The binder covers a surface formed by the target's extended N-terminal segment, a short helix with the loop that follows it, and residues near the C-terminus. The target is a Thoeris anti-defense 2-like domain-containing protein from Caudoviricetes, and the binder is an antibody Fv.

Target sequence: METTEVRTLSFSEVLNGLKAGRKYQRRGWAGKGLYVQLHGSLPAVSLEGETKYIDKFFVIVNGERVNTWVPSVSDLLAEDWIEVL

Starting design: VH: EVQLVQSGAEVKKPGASVKVSCKASGYTFWISFLHWVRQAPGQGLEWIGGIKPYTGEPKYRQKFQGRVTMTADTSTSTVYMELSSLRSEDTAVYYCARYVVLRTGDPVHAMLDVWGQGTLVTVSS VL: DVQVTQSPSSLSASVGDRVTITCRSSQSLLVENGNSALSWYLHKPGKAPQLLIYEASNRASGVPDRFSGSGSGTDFTLTISSLQPEDFATYYCMQDFDYPWTFGQGTKVEIK

Predicted starting complex, target first:
């Protein structure tokens, strides 16, 4: 099993990667299946005959569960972010 | 081979400043945090602060806030620690150390794995 | 701030002895993924500190297997199973759970 050095990231770096479809987690989440992602595949919906578009939003994935994610101040200031492969 | 090589010993007067360098080699693709730890004579190890060389953003122990400045020069793979308003109790050996994050499979591990040789700073009248 | 306290402050032992050093944290060092953010270092005068154990129980690369770490949360132990002449040194625990990072006061191991 290979051991690789992993670069830890600030949230500004994570934000750029999220826009590119990449997945990220705090270092302390590693091994727990938790990560965040930008939800970027949004179908148009019809509401009462009007087409509406769903804007992108962040999600947090926890196994089979997906919820909306709003970064906390701690998340925004963190420098322990890593990419999920 | 990963190495951290520090600048040489310094002798300073109270009130002066000292700037210690730490040159990294052997991991040019990885910019980990570099941390500074000191040991005064007869004392234990004391964490001073650290810096992420890629961003240049430092973190300092509160007692040093306002007197310490950490900077990084990515072109030379060198980190600097400057301590101003020196006092006799700042006499110590100053070490830099690499805080690396390693992945083996899913688990991720962090550690101070490589240390510089130390720089003696003596503050005397 | 998180405080870590070592015991004993010093000890004398003979080559071949089993040596045990303890470290106690004022707060749990348990990280969300089950690891504990505690490491052990060996420090000899005139030399750089050397990492022995990271995350409570993992031996660092190149460290002899006579060194082992145990514990989780608040109580941690470094064990040297058979003390060698090169093992006399001062040993430190350190927490990297939260800033500021803090070291124990050190345990000086002297060989009789």
């Amino acid at each position: 099993m290979e051991t690789t050095e992993v670069r830890t990231l600030s949230f500004s770096e994570v934000l750029n990667g999220l826009k590119a479809g990449r997945k990220y987690q705090r270092r302390g989440w590693a091994g727990k299946g938790l990560y965040v992602q930008l939800h970027g595949s949004l179908p148009a919906v019809s509401l009462e005959g009007e087409t509406k578009y769903i804007d992108k939003f962040f999600v947090i994935v926890n196994g089979e569960r997906v919820n909306t994610w709003v970064p906390s101040v701690s998340d925004l200031l963190a420098e322990d972010w890593i990419e999920v492969l | 081979e990963v190495q951290l090589v520090q600048s040489g010993a310094e002798v300073k007067k109270p009130g002066a400043s000292v700037k210690v360098s730490c040159k990294a080699s052997g991991y040019t693709f990885w910019i980990s945090f570099l941390h500074w730890v000191r040991q005064a004579p007869g004392q234990g190890l004391e964490w001073i602060g650290g810096i992420k060389p890629y961003t240049g953003e430092p973190k300092y122990r509160q007692k040093f806030q306002g007197r310490v400045t950490m900077t990084a020069d990515t072109s030379t793979s060198t980190v600097y620690m400057e301590l101003s308003s020196l006092r006799s109790e700042d006499t110590a050996v100053y070490y830099c150390a690499r805080y690396v994050v390693l992945r083996t499979g899913d688990p991720v591990h962090a550690m101070l794995d490589v240390w510089g040789q130390g720089t003696l700073v003596t503050v005397s009248s | 701030d998180v405080q870590v306290t070592q015991s004993p402050s010093s000890l004398s032992a003979s080559v071949g002895d089993r040596v045990t050093i303890t470290c106690r944290s004022s707060q749990s060092l348990l990280v969300e993924n089950g690891n504990s953010a505690l490491s052990w270092y060996l420090h000899k005068p005139g030399k750089a500190p050397q990492l022995l154990i990271y995350e409570a129980s993992n031996r660092a690369s190149g460290v002899p297997d006579r060194f082992s770490g145990s514990g989780s949360g608040t109580d941690f132990t470094l064990t040297i199973s058979s003390l060698q002449p090169e093992d006399f040194a001062t040993y430190y625990c350190m927490q990297d759970f939260d800033y500021p990072w803090t070291f124990g006061q050190g345990t000086k191991v002297e060989i009789k």

All structures and outcomes described here are computed from models of the interface, not measured. Binder residues carry the prefix VH or VL, and unprefixed residues belong to the target. Numbering is sequential along each chain and follows no antibody scheme. Each variant is built on and compared with the reference, the best design up to that point.

## Variant 1: VH W30T

Threonine replaces VH W30 in CDR-H1. The tryptophan's contacts cannot be assigned, because the starting design is not reliably placed on the target. Once VH W30T is introduced, the predicted interaction strengthens. VH T30 hydrogen-bonds to target R7 through both backbone and side chain, suggesting that a small polar residue fits here more readily than a bulky indole. This variant becomes the reference.

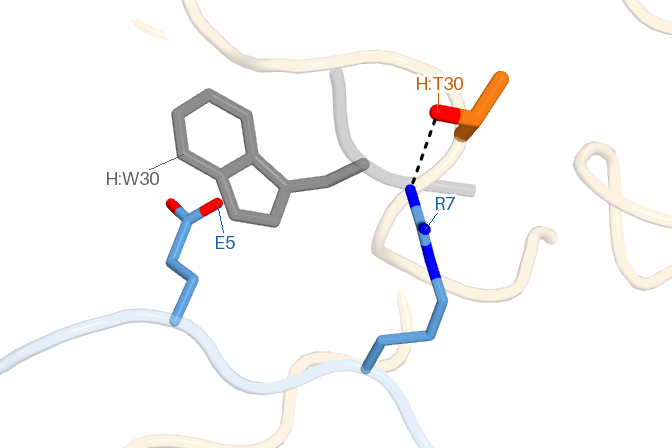
VH W30T, with the old side chain in gray, the new one in orange and target E5 and R7 in blue. These views use one predicted model apiece and draw its polar contacts as dashes; the discussion ignores those that don't recur across predictions.

## Variant 2: VH V101I

Isoleucine replaces VH V101 in CDR-H3, which pairs its backbone with that of target V6 and rests against T8 and R27. With this substitution, binding is expected to decrease relative to the reference. The variant's placement is too uncertain to assign contacts, but a snug site beside paired backbones may have no room for an extra carbon. Valine is retained.

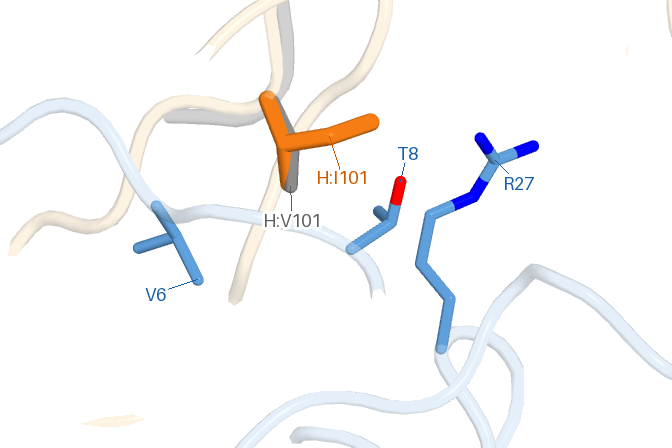
VH V101I beside target V6, T8 and R27.

## Variant 3: VH R103G

Glycine replaces VH R103 in CDR-H3. The arginine pairs main chain to main chain with target T4, lies against V6 and hydrogen-bonds to the E83 backbone. In the prediction, this variant behaves as a severely compromised binder and is set aside. No dependable binding mode emerges. Glycine removes the side chain and adds flexibility, which probably also makes the backbone pairing harder to maintain.

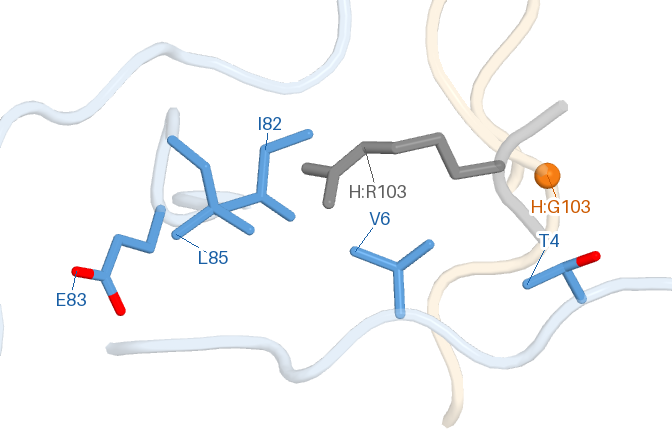
VH R103G with target T4, V6, I82, E83 and L85.

## Variant 4: VL N33T

Threonine replaces VL N33 in CDR-L1. The asparagine shares a backbone hydrogen bond with target G28, bonds to the A30 backbone and nestles against G28 and K32. It seems that VL N33T, placed in the reference, is unfavorable to predicted binding, and it is dropped. The complex is poorly defined, but the shorter, branched threonine may be unable to reach the target backbone as the amide does.

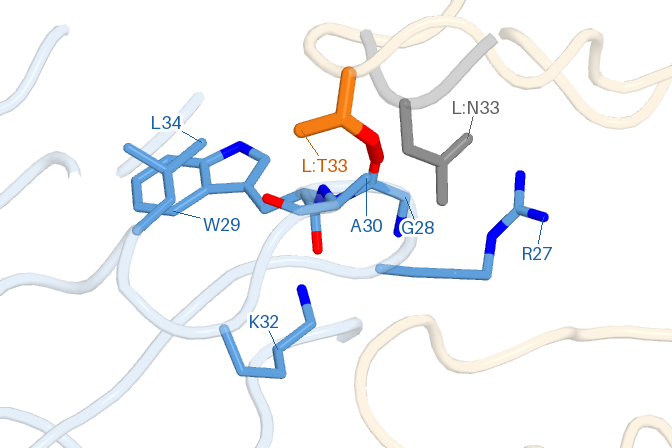
VL N33T near target G28, A30 and K32.

## Variant 5: VL N33W

The same asparagine, which contacts target G28, A30 and K32, becomes tryptophan. Once VL N33W is introduced, the modelled interaction weakens, and the reference stands. No trustworthy contacts can be read from the model. A large ring plausibly cannot reproduce the amide's close polar fit against this stretch of backbone.

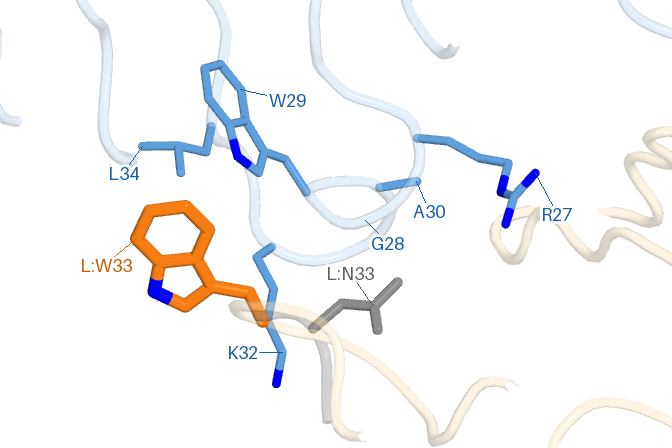
VL N33W, overlaid on the earlier design's pose, near target G28, A30 and K32.

## Variant 6: VL V31F

Phenylalanine replaces VL V31, a CDR-L1 residue touching target G28. Binding of this variant is expected to increase relative to the reference. The ring covers R27 as well as G28, and VH V101 gains packing against V6. A flat aromatic face probably suits both the long arginine side chain and the backbone left exposed by glycine. VL V31F is carried forward.

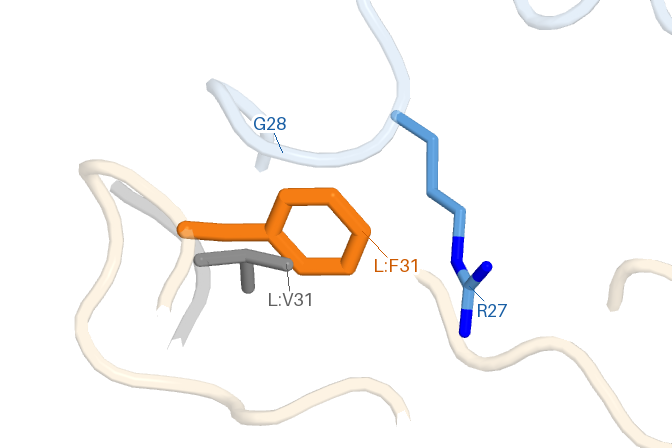
VL V31F beside target R27 and G28.

## Variant 7: VL N33I

Isoleucine replaces VL N33, which still bonds to the backbone of target G28 and A30 and contacts K32. The variant is predicted to behave as a much poorer binder, so asparagine stays. Its position on the target is unresolved. Isoleucine has no side-chain hydrogen-bonding group, and together with the threonine and tryptophan results this suggests that both the shape and the polarity of asparagine matter.

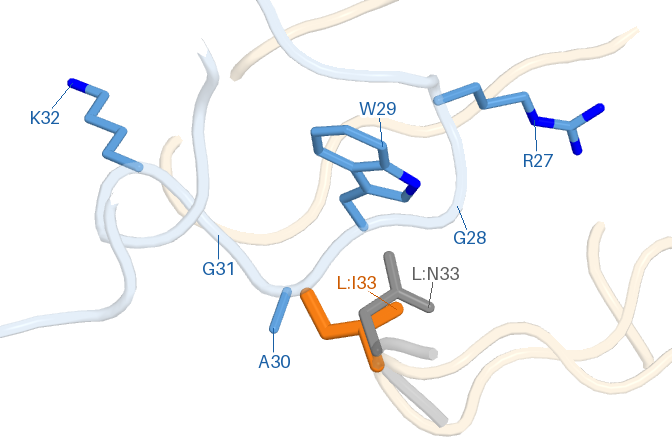
VL N33I alongside target residues R27 to K32.

## Variant 8: VH V108Y

Tyrosine replaces VH V108 in CDR-H3, which sits against target R27, A30 and I82. Placed in the reference, VH V108Y appears unfavorable to computed binding and is not kept. The tyrosine preserves that packing and adds hydrogen bonds to the backbone of R27 and D80. However, VH K59 loses its salt bridge with E79, and VH A110 loses its packing against R27. Accommodating the ring may cost the surrounding interface more than the new bonds return.

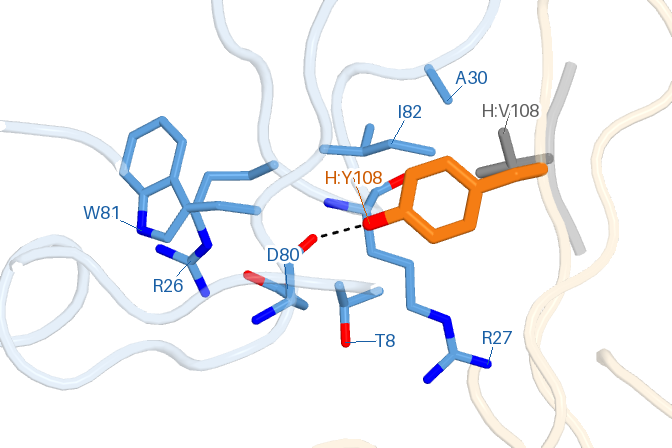
VH V108Y among target R27, A30, D80 and I82.

## Variant 9: VL F31L

Leucine replaces VL F31, whose ring lies over target R27 and G28. Once VL F31L is introduced, the predicted interaction weakens. Like the original valine, leucine packs against G28 alone, and new packing between VH F33 and E79 does not appear to compensate. Reaching R27 is therefore the likely advantage of phenylalanine, which is retained.

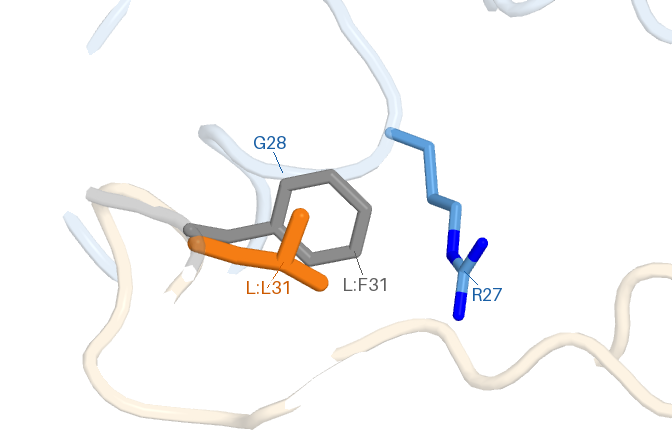
VL F31L beside target R27 and G28.

## Variant 10: VH F33D

Aspartate replaces VH F33 in CDR-H1, which only grazes target T8 and E79. Binding is expected to increase greatly relative to the reference. VH D33 hydrogen-bonds to T8, while VH K52 gives up a salt bridge with E13 and bonds to the T8 side chain and the backbone of T8 and E79. Packing between VH I31 and R7 is lost. The carboxylate probably helps to organize a polar network, including the lysine, where the ring contributed little. This variant becomes the reference.

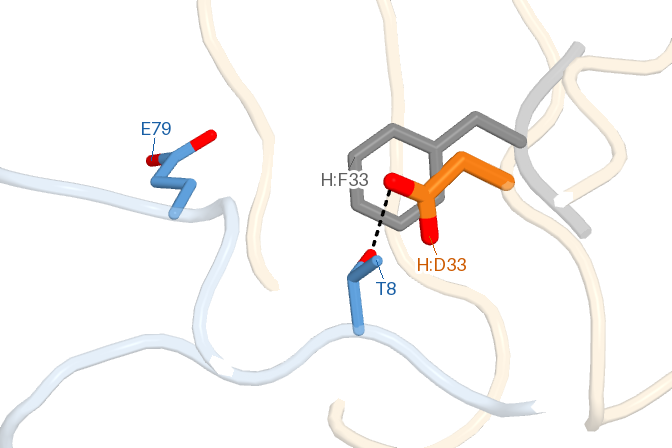
VH F33D with target T8 and E79.

## Variant 11: VH E57H

Histidine replaces VH E57 in CDR-H2, which hydrogen-bonds to target S10 but lies near the like charges of E13 and E79. In the model, this variant behaves as a binder roughly equivalent to the reference. VH H57 bonds to E79 instead of S10, so any relief of repulsion may be offset by the change of partner. The reference is unchanged.

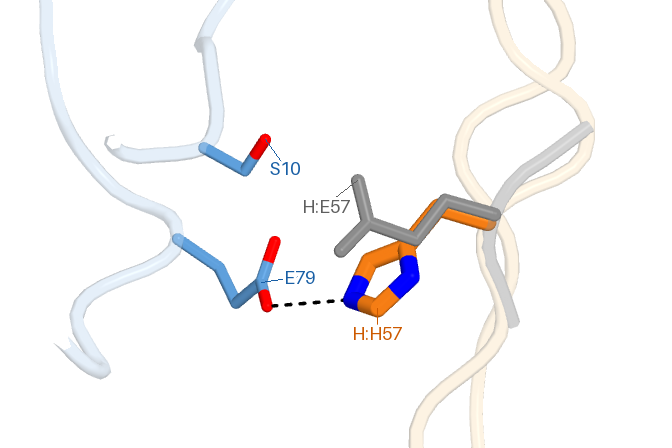
VH E57H with target S10 and E79.

## Variant 12: VH R103I + VL F31L

Isoleucine replaces VH R103, which contacts target T4, V6 and E83, and leucine replaces VL F31, which covers R27 and G28. The pair seems unfavorable to predicted binding and is discarded. VH I103 keeps the T4 backbone pairing and V6 packing but lacks the bond to E83, and VL L31 again misses R27. Elsewhere, VH V108 loses packing against A30, and VL N33 loses side-chain bonds to the R27 and G28 backbone. Since VL F31L alone is unfavorable in an earlier reference, the cost of VH R103I, if any, is unclear.

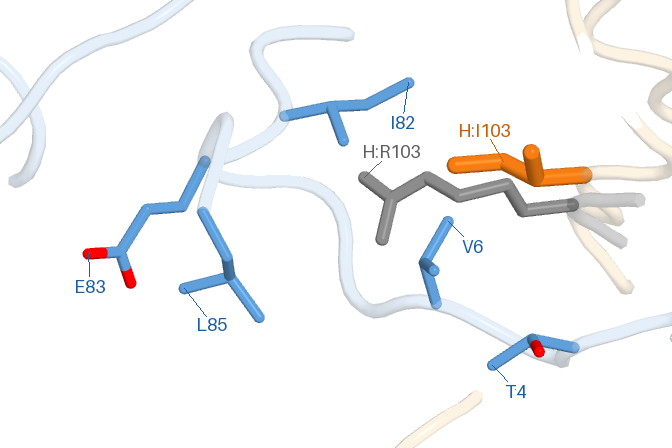
VH R103I with target T4, V6, I82, E83 and L85.

## Variant 13: VH L102I + VH T104R

In CDR-H3, isoleucine replaces VH L102, which rests on target T3 and E5, and arginine replaces VH T104, which touches M1 and hydrogen-bonds to T3. Once both are introduced, the computed interaction persists essentially unaltered. VH I102 packs against T3 only, and VH R104 merely brushes M1 to T3. VH R103 exchanges its V6 packing and E83 bond for K32 packing and a Q25 bond, while VH Y54 gains contact with L9. Gains and losses may cancel, and neither substitution is adopted.

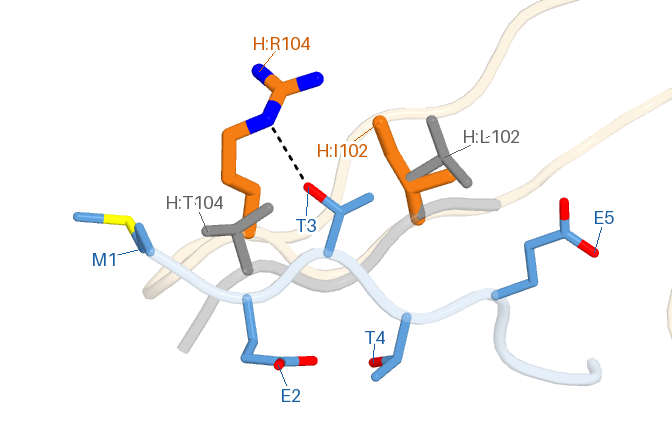
VH L102I + VH T104R along target residues M1 to E5.

## Variant 14: VH Y54K + VH P107D

Lysine replaces VH Y54 in CDR-H2, which leans on target R7, and aspartate replaces VH P107 in CDR-H3, which scarcely reaches G31. With this pair, binding is expected to increase relative to the reference. The new residues make much the same contacts as the old, and the differences lie elsewhere. VH D106 gains a backbone pairing with G31 and VH I31 regains packing against R7, whereas VH T30 loses its bonds to R7 and VL N33 its bond to the R27 backbone. Removing the proline may let CDR-H3 settle against the target, but neither substitution can be credited alone. Both are carried forward.

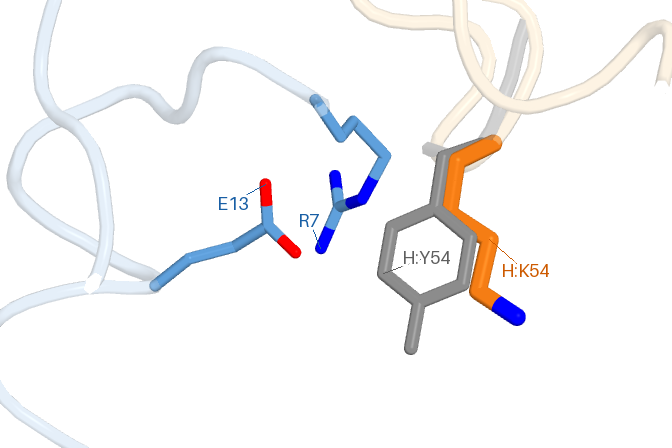
VH Y54K near target R7 and E13.

## Variant 15: VH E57H + VH V100L

Histidine replaces VH E57, which bonds to target S10 close to E79, and leucine replaces VH V100 in CDR-H3, which contacts E5. The variant is predicted to behave much like the reference and is not adopted. VH H57 again switches to E79, and VH L100 maintains the E5 contact, consistent with some tolerance at both positions.

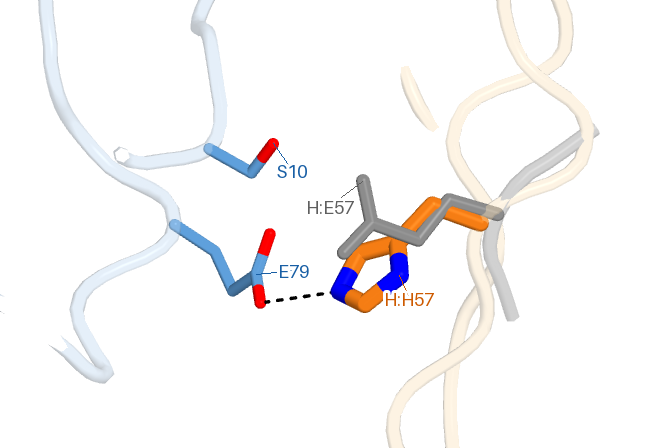
VH E57H beside target S10 and E79.

## The best design and what the target favors

The best design is variant 14, which carries VH W30T + VH F33D + VH Y54K + VH P107D + VL V31F. Its interface is modelled with confidence, and its predicted binding is far better than that of the start.

Final design: VH: EVQLVQSGAEVKKPGASVKVSCKASGYTFTISDLHWVRQAPGQGLEWIGGIKPKTGEPKYRQKFQGRVTMTADTSTSTVYMELSSLRSEDTAVYYCARYVVLRTGDDVHAMLDVWGQGTLVTVSS VL: DVQVTQSPSSLSASVGDRVTITCRSSQSLLFENGNSALSWYLHKPGKAPQLLIYEASNRASGVPDRFSGSGSGTDFTLTISSLQPEDFATYYCMQDFDYPWTFGQGTKVEIK

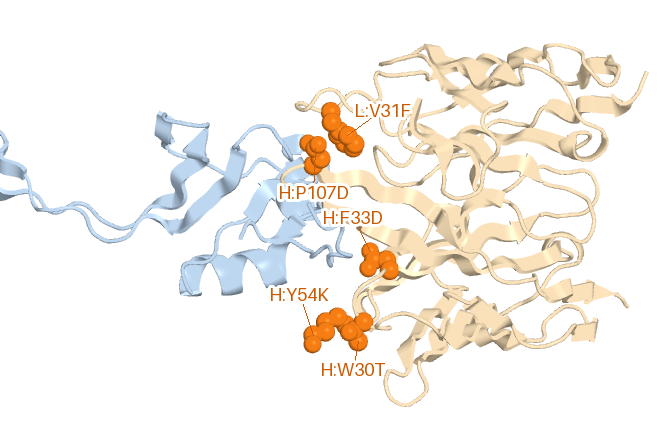
The whole final complex, with the target in pale blue, the binder in pale orange and side chains that differ from the start as orange spheres.

The predictions favor a binder that engages this target's exposed backbone. In CDR-H3, VH V101, VH R103 and VH D106 pair with the main chain of V6, T4 and G31, respectively. Compact valines are preferred at VH 101 and VH 108, and arginine at VH 103 also reaches the E83 backbone. Around T8 and E79, the models favor the polar side chains of VH D33 and VH K52. Threonine is preferred to tryptophan at VH 30, perhaps for its size, since its bonds to R7 do not persist.

At the short helix, the predictions favor an aromatic ring at VL 31 over R27 and G28, and asparagine at VL 33 against the adjoining backbone. Salt bridges from VL E55 and VL D96 to R27, and from VH R98 to E5, also support the modelled interface, although no variant tests them. VH 57, VH 100, VH 102 and VH 104 appear to tolerate the substitutions tried. The predictions argue against large aromatics at VH 30, VH 33 and VH 108, added bulk at VH 101, glycine at VH 103, smaller aliphatic residues at VL 31, and replacement of VL N33.